The target was the RNA polymerase sigma-B factor from Glycomyces, or possibly one domain of it. Sigma factors help bacterial RNA polymerase find its promoters.

Target sequence: MLVQHLPVPSTPTRADEFTPLLAQLQGLADGDPRAGLVREEVVIAAVPLLHHIAYRFTGRGLPQDQLLEIAAAALNAAVDRFTQARSGDFLAYAVPRIADELRRRCHTES

The binder was a nanobody, a single antibody domain that contacts its target mainly through three loops, CDR1, CDR2 and CDR3. Residues are numbered sequentially along each chain shown, not by an antibody scheme.

Starting design: QVQLVESGGGLVQPGGSLRLSCVASGFISSSTIMNWFRQAPGKEREFVAGVYRGVPGTYYADSVKGRFTVSRDDAKNTVYLQMNSLKPEDTGVYYCKRFDFVTLRSLWGQGTQVTVSS

A model of the two together, with the target as the first chain:
Amino acid sequence: MLVQHLPVPSTPTRADEFTPLLAQLQGLADGDPRAGLVREEVVIAAVPLLHHIAYRFTGRGLPQDQLLEIAAAALNAAVDRFTQARSGDFLAYAVPRIADELRRRCHTES
Amino acid sequence: QVQLVESGGGLVQPGGSLRLSCVASGFISSSTIMNWFRQAPGKEREFVAGVYRGVPGTYYADSVKGRFTVSRDDAKNTVYLQMNSLKPEDTGVYYCKRFDFVTLRSLWGQGTQVTVSS
């Protein structure tokens, strides 16, 4: 079970930070050069979450730098899928998918 | 072209201090995170500390919290790792790593040796 609410003192208020950014990203046309800047802000806001989730997979055969990179890639994929056809709670969508990809990679690459 | 150059490693006794520097030559975008990793002989590389533009801006492995402080000087494109109360288990090669969250690319420095022994 993945717990978003573990006491990590640096975790920001999630709903306030992600909702406007994802709405902004969804409103940009394909290929708009501003999309990269908005995506940067989404990922920056998620860094504490990425570390938290990746930490749970320490000691399963992958080095910590690779765990963080896998988590970041999974987050970017979740952003892409979420902005294409989704509404609702981004974290509820993204967190399980990040954890699943980490689990999968630890099984196949360890 | 961005290059990462670490310096400040050396031999120190237990309880001593060292300050590592990681200088980036060339362009660094705001979409990057700068991490310190270390690797002891025969062990996997492990995360030590990192700094990025967001909040809280810094974070640490549990094994170094309270002893190490990571900081940045944007004007100099430099990241520092202040290591205090060093222990033999802190021995290893310390690497600076840049990871770009937008392009998903990473770049490693060549590393600087830290040896803590009596």

Nothing here was tested at the bench: both the structures and the verdicts are computed, each effect being called from the score a structure prediction model gave the interface. Whether any of these designs really binds is unknown.

In the starting model, the nanobody sat against a helical face of the target that mixes greasy residues with acidic ones. CDR3 supplied much of the contact. Its Phe101 lay against target Val43, Val47 and Ala72, and its backbone hydrogen-bonded to target Asn76. Phe99 covered Glu69 and Ala72, Leu104 rested on Ala72 and Ala73, and Lys97 formed salt bridges with Asp65 and Glu69. From CDR2, Tyr52 touched target Val47 and Tyr59 hydrogen-bonded to His51. In CDR1, the backbone of Ser31 hydrogen-bonded to Glu40. The framework helped at the edge, where binder Arg45 paired with target Asp65.

Each round below made one change to the best design so far, called the current lead.

## Round 1: F101N

The change put asparagine in place of Phe101 in CDR3, and it was predicted to be severely damaging. Phe101 had been lying against target Val43, Val47 and Ala72, with its backbone hydrogen-bonded to Asn76. For Asn101 the model gave no placement it could trust, so no new contacts can be described. A likely reason is polarity: asparagine has little to offer a greasy patch. The starting design remained the current lead.

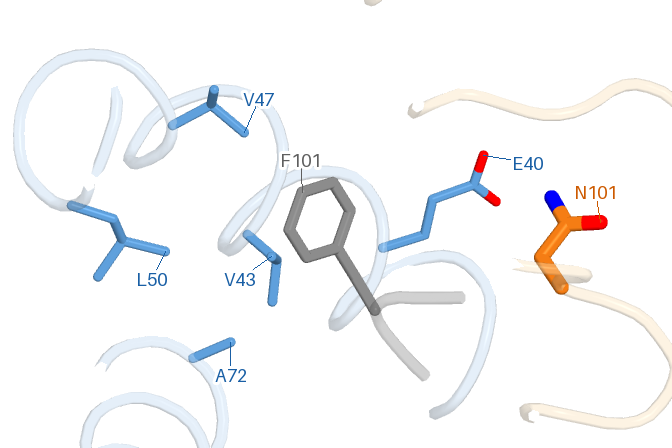
F101N, with the old side chain in gray, the new one in orange and target residues Glu40, Val43, Val47, Leu50 and Ala72 in blue; the variant is laid onto the earlier design's pose. Each close-up shows one of several predicted models, with close polar atoms joined by dashes; only those that persist from model to model count as bonds in the text.

## Round 2: P56R

Here Pro56 in CDR2 became arginine, which was predicted to be tolerated, scoring about level with the current lead. Pro56 had made no lasting contact with the target, and neither did Arg56, although the nanobody as a whole settled in a somewhat different pose. With no contact at this position before or after, a neutral result is unsurprising. The change was not kept.

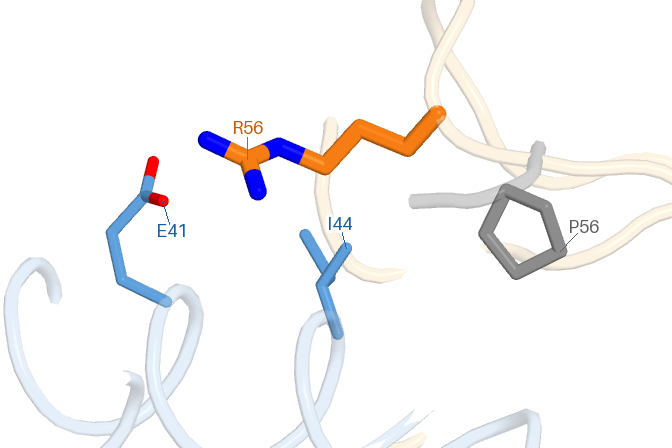
P56R near target residues Glu41 and Ile44, with the old binder laid onto the new pose.

## Round 3: R53P

Replacing Arg53 in CDR2 with proline was inferior by the score, by a plain margin. Arg53 had only grazed target Ile44, so little direct contact was at stake, and the model was unsure where Pro53 would go. The contacts alone do not account for the drop. Losing a positive charge close to acidic Glu40 and Glu41 may have contributed. The current lead stayed as it was.

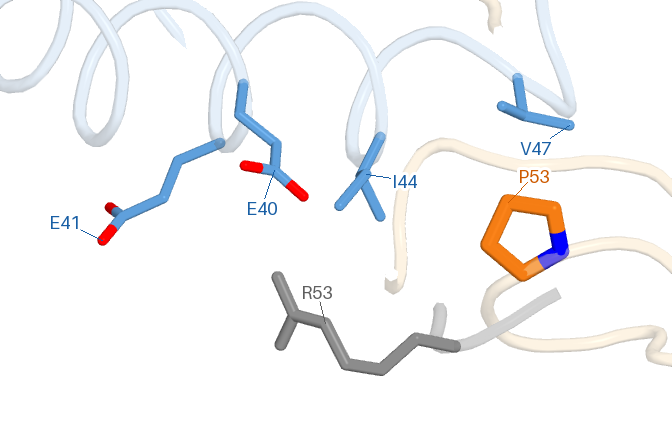
R53P, drawn with target residues Glu40, Glu41, Ile44 and Val47.

## Round 4: G54A

The change from Gly54 to alanine, also in CDR2, was predicted to be advantageous. Gly54 has no side chain and had made no steady contact, whereas Ala54 rested against target Ile44. The pose moved as well: binder Tyr52 now hydrogen-bonded to target His51, and binder Tyr59 touched target Pro7. A small greasy methyl group beside isoleucine is a sensible match, though the shift in pose may have mattered just as much. G54A was carried forward as the current lead.

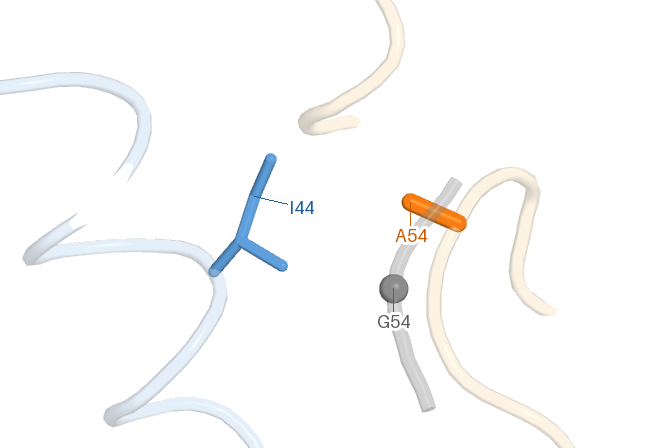
G54A, drawn with target residue Ile44.

## Round 5: L104G

Leu104 in CDR3 was cut back to glycine, and the variant was predicted to bind much worse. The leucine had covered target Ala72 and Ala73. With glycine there, the model could not place the position with any confidence. Glycine has no side chain to cover the two alanines, which probably explains much of the loss. The lead kept its leucine.

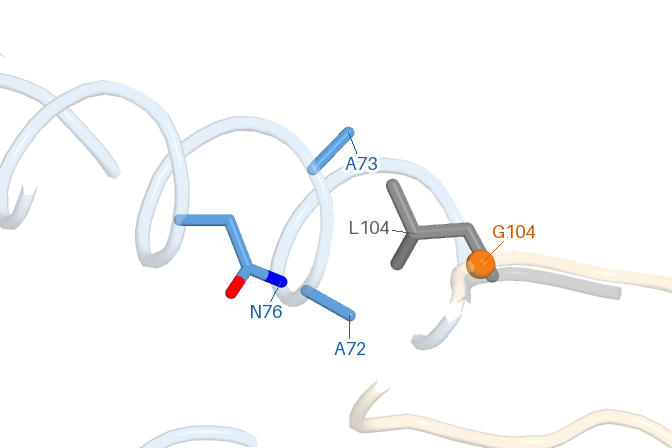
L104G, drawn with target residues Ala72, Ala73 and Asn76.

## Round 6: F99E

Glutamate in place of Phe99, in CDR3, was far inferior by the score. Phe99 had lain over target Glu69 and Ala72, and the model found no reliable position for Glu99. The swap gave up a greasy aromatic ring and brought a negative charge towards a target surface that already carries Asp65 and Glu69, a poor fit on both counts. The current lead was unchanged.

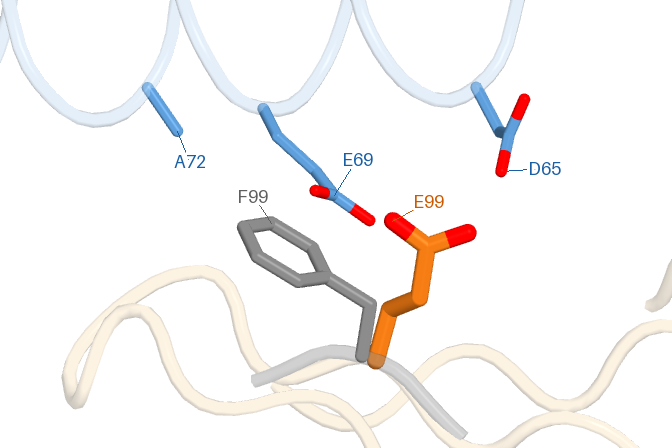
F99E near target residues Asp65, Glu69 and Ala72, with the variant laid onto the earlier design's pose.

## Round 7: Y52H

Tyr52 in CDR2 became histidine, and the variant was superior by the score, by a large margin. Yet its listed contacts barely changed. Both Tyr52 and His52 lay against target Val47 and His51 and hydrogen-bonded to His51, while elsewhere Phe101 lost its touch on Val43. Histidine keeps an aromatic ring that can also hydrogen-bond, which fits the preserved contacts, but nothing in them explains so large a gain. Y52H joined G54A in the current lead.

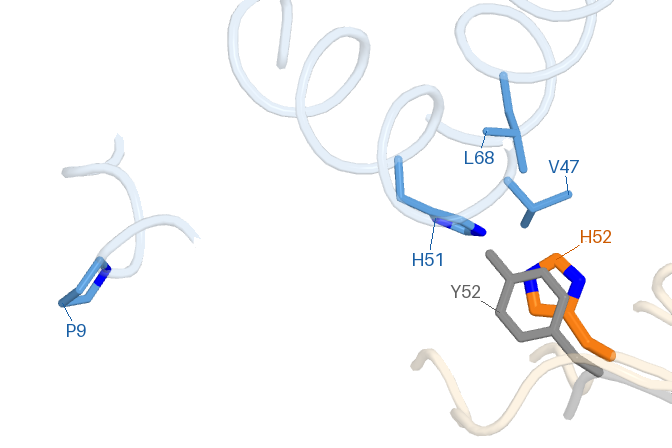
Y52H, drawn with target residues Pro9, Val47, His51 and Leu68.

## Round 8: F99L

This round returned to Phe99, now changed to leucine, and the result was predicted to be heavily damaging. The phenylalanine still covered target Glu69 and Ala72 in the lead, but the model could not settle Leu99 in a dependable position. Leucine is greasy too, so greasiness alone does not seem to be enough here; the flat aromatic ring may be what matters. The change was dropped.

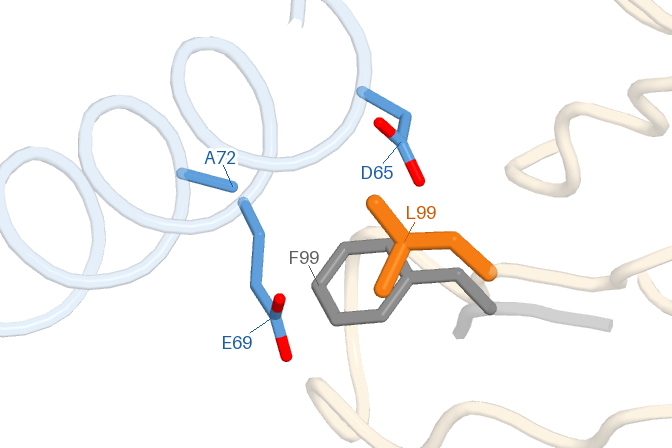
F99L, drawn with target residues Asp65, Glu69 and Ala72.

## Round 9: V55F

Val55 in CDR2 was enlarged to phenylalanine, which was predicted to bind worse. On paper the contacts grew: Val55 had touched target Val47 and Pro48, and Phe55 touched both of those and Ile44 as well. More contact did not bring a better score. The larger ring may have been more bulk than this spot could comfortably take. Val55 stayed in the lead.

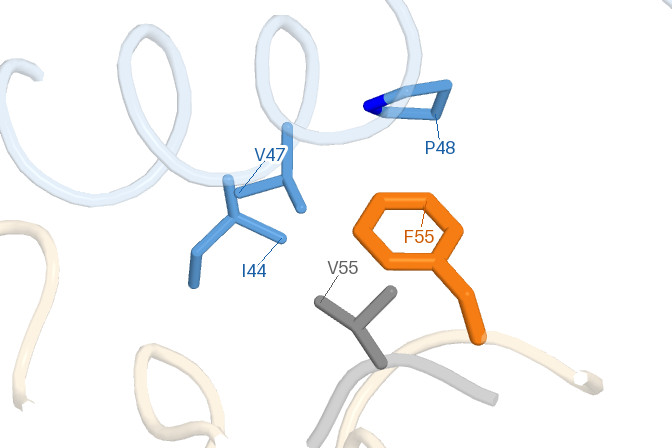
V55F, drawn with target residues Ile44, Val47 and Pro48.

## Round 10: K97V

With valine in place of Lys97 in CDR3, the design was predicted to fare far worse. Lys97 had formed salt bridges with both Asp65 and Glu69 of the target. Valine carries no charge and cannot replace them, and its own position was not modelled with confidence. Leaving two acidic residues without their positive partner is the probable cause. The lysine was retained.

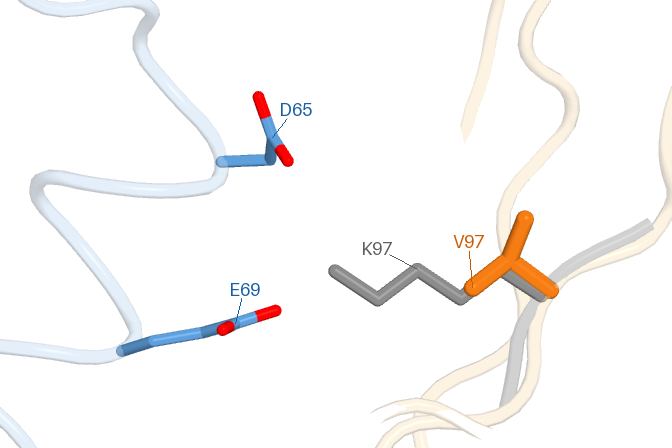
K97V near target residues Asp65 and Glu69, with the variant laid onto the earlier design's pose.

## Round 11: L104W

Leu104 was changed again, this time to tryptophan, and the variant was much inferior by the score. The leucine's place against target Ala72 and Ala73 was lost from view, since the model gave no trustworthy position for Trp104. Tryptophan is greasy but far larger, so size is the likelier problem. The current lead did not change.

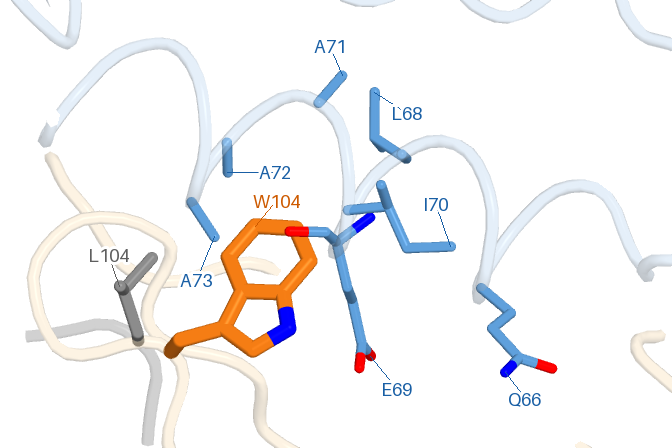
L104W near target residues Gln66, Leu68, Glu69, Ile70, Ala71, Ala72 and Ala73, with the variant laid onto the earlier design's pose.

## Round 12: S30R

Ser30 in CDR1 became arginine, a change predicted to be advantageous. The serine had only brushed target Glu40 and Ile44. Arg30 formed a salt bridge with Glu41 and lay against Ile44. Other contacts shifted both ways: Ala54 touched Ile44, Phe101 touched Val43 and Val102 touched Arg39, while His52 no longer lay against His51 and Lys97 lost its salt bridge with Asp65, keeping the one with Glu69. The new pairing of opposite charges probably helped. S30R was added to the current lead.

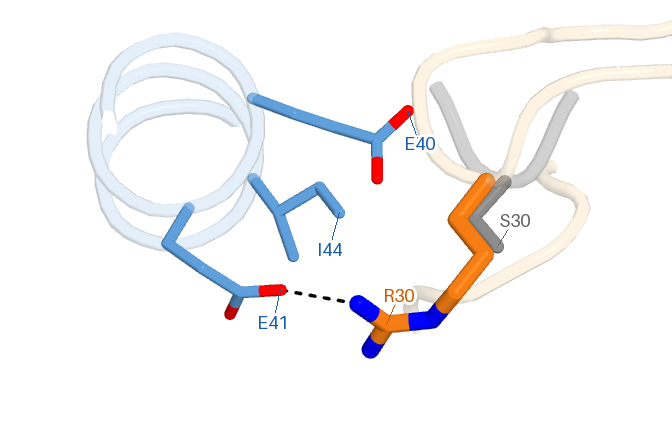
S30R, drawn with target residues Glu40, Glu41 and Ile44.

## Round 13: F101L

Leucine at position 101 was predicted to be tolerated, about even with the current lead. Phe101 had by now reached target Val43, Val47, Leu50, Leu68 and Ala72. Leu101 kept only Val43 from that group, along with the backbone hydrogen bond to Asn76, and nearby Phe99 lost its touch on Ala72. That the score held despite thinner contact suggests that a greasy side chain matters more here than an aromatic one. Phe101 stayed.

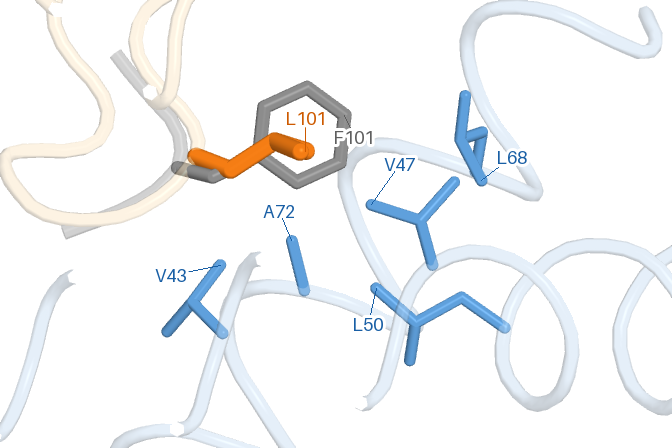
F101L, drawn with target residues Val43, Val47, Leu50, Leu68 and Ala72.

## Round 14: G57L

Gly57 in CDR2 was changed to leucine, with no real difference by the score. The glycine had made no steady contact, whereas Leu57 lay against target His51, and binder Tyr59 picked up a touch on Leu68. These additions brought no predicted benefit, and the contacts do not show why. The lead kept its glycine.

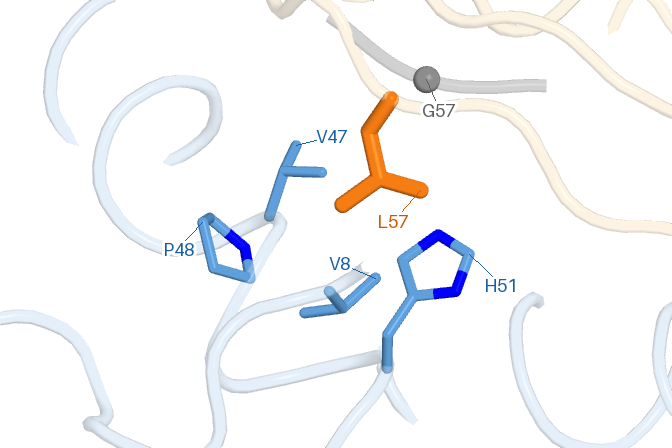
G57L, drawn with target residues Val8, Val47, Pro48 and His51.

## Round 15: L104I

Swapping Leu104 for isoleucine was predicted to be neutral. Both side chains covered the same two target residues, Ala72 and Ala73. Leucine and isoleucine are equally greasy and nearly the same size, so an even score makes sense. The change was not adopted.

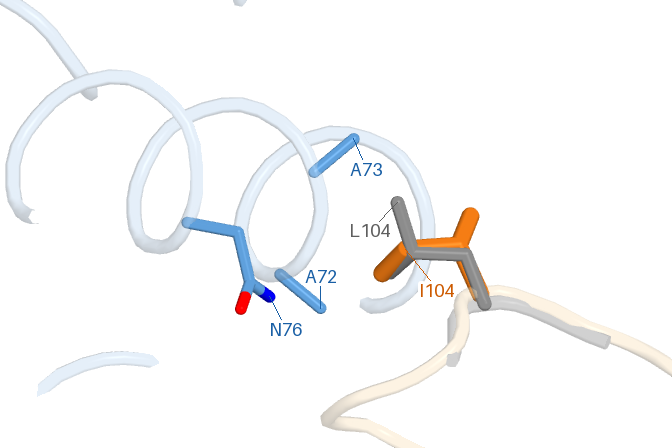
L104I, drawn with target residues Ala72, Ala73 and Asn76.

## Round 16: S31R

Arginine in place of Ser31, in CDR1 and next to Arg30, was predicted to bind worse. In the lead, Ser31 had lightly touched target Glu40, Val43 and Ile44. Arg31 lay against Glu40 and formed a salt bridge with it, but Ala54 lost Ile44, and Val102 lost both Arg39 and Glu40. The new salt bridge apparently did not repay those losses. Ser31 was kept.

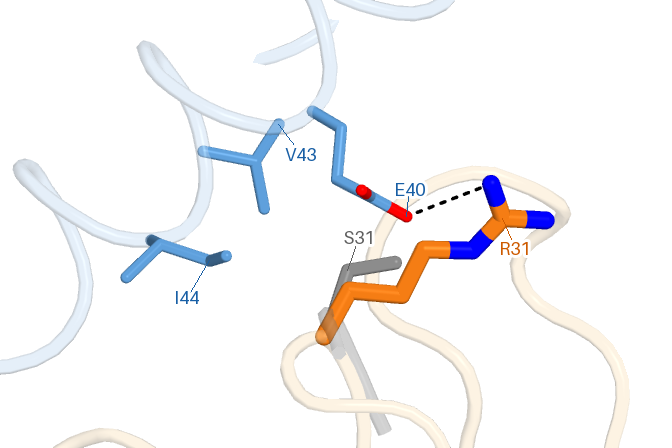
S31R, drawn with target residues Glu40, Val43 and Ile44.

## Round 17: L104M

Methionine at position 104 scored about the same as the leucine in the current lead. Leu104 had rested on target Ala72 and Ala73; Met104 stayed on Ala73 and touched Asn76 instead of Ala72. Methionine is also greasy and of similar bulk, which probably explains why the exchange cost nothing. The lead remained as it was.

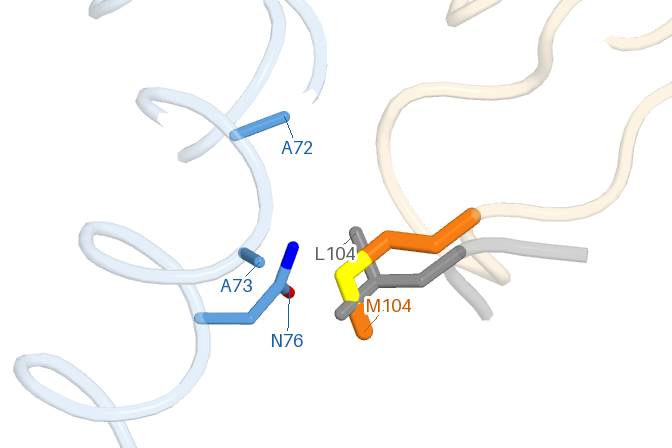
L104M, drawn with target residues Ala72, Ala73 and Asn76.

## Round 18: V55S

Val55 was changed to serine, and the variant was inferior by the score. Serine still touched target Val47, as the valine had, and its side chain added a hydrogen bond to the backbone of Ile44. Even so, the prediction fell. Serine is smaller and more polar, which probably suits the greasy surroundings less well. Val55 stayed in place.

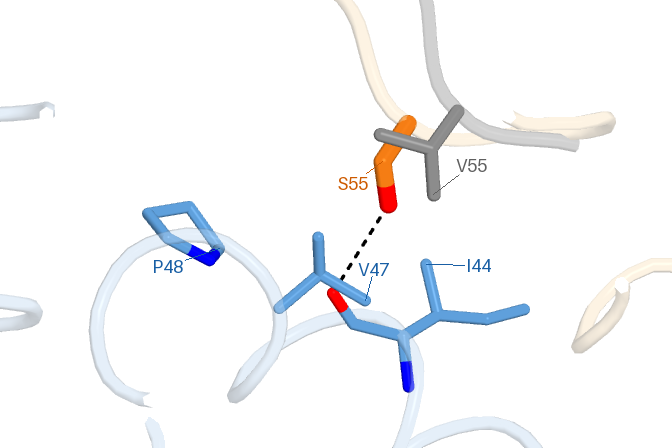
V55S, drawn with target residues Ile44, Val47 and Pro48.

## Round 19: F99R

Phe99 was replaced by arginine, and the outcome was predicted to be strongly damaging. Phe99 had covered target Glu69 and Ala72. Arg99 kept to Glu69, now with a salt bridge, but lost Ala72. Lys97 moved its salt bridge from Glu69 to Asp65, and Phe101 lost Val47 and Leu68. A matched charge evidently did not make up for the missing aromatic ring. The current lead stood.

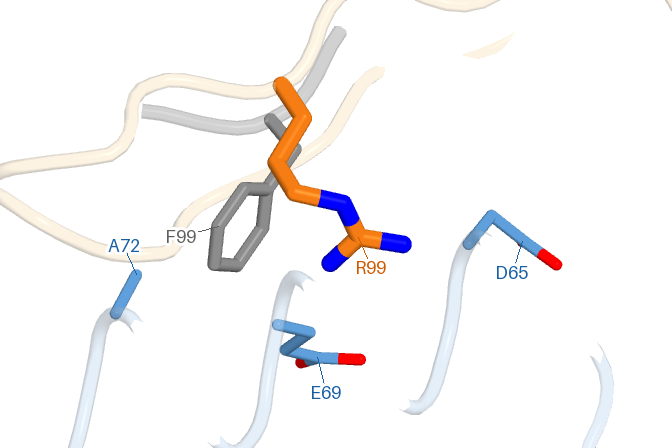
F99R, drawn with target residues Asp65, Glu69 and Ala72.

## Where the design ended up

The best design carried three changes, S30R, Y52H and G54A, and was far superior to the starting design by the score, with a confidently modelled interface.

Final design: QVQLVESGGGLVQPGGSLRLSCVASGFISRSTIMNWFRQAPGKEREFVAGVHRAVPGTYYADSVKGRFTVSRDDAKNTVYLQMNSLKPEDTGVYYCKRFDFVTLRSLWGQGTQVTVSS

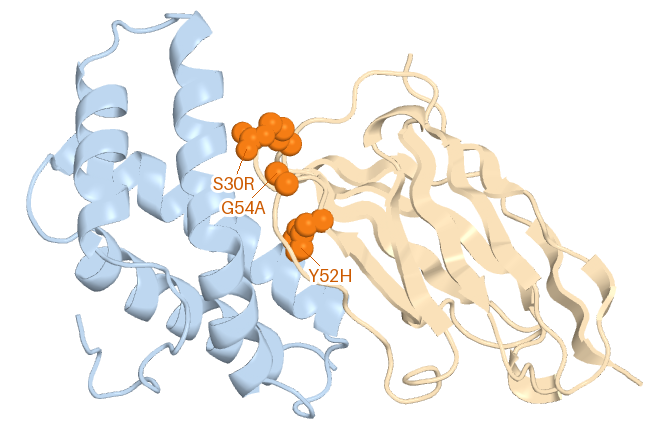
The whole final complex, with the target in pale blue, the binder in pale orange and the side chains that differ from the start as orange spheres.

## What this target wants from a binder

The predictions favor a greasy CDR3 core with charges placed around it. Position 99 was the strictest: phenylalanine lay over target Glu69 and Ala72, and glutamate, leucine and arginine all failed badly, so an aromatic ring looks necessary, though no other aromatic was tried. Position 101 needs a greasy side chain facing Val43, Val47 and their neighbours; leucine served about as well as phenylalanine, while asparagine did not. Position 104, over Ala72 and Ala73, accepts leucine, isoleucine or methionine, but neither glycine nor tryptophan.

Positive charge pays where it meets the target's acids without disturbing its neighbours. Lys97 answers Glu69, and at times Asp65, and valine was a poor substitute. Arg30 was favored opposite Glu41, yet arginine at position 31 was not, despite its salt bridge with Glu40.

In CDR2, the predictions favor histidine over tyrosine at position 52, near Val47 and His51, for reasons the contacts leave open. They also favor alanine over glycine at position 54, near Ile44. Valine suits position 55 better than phenylalanine or serine, and Arg53 is better not exchanged for proline. Positions 56 and 57 look permissive, with arginine and leucine respectively making little difference.

The things to avoid are polar or charged replacements within the greasy core, oversized side chains at positions 55 and 104, and the assumption that an added contact must improve the prediction. Phe55, Ser55, Arg31 and Arg99 all gained contacts and still scored worse.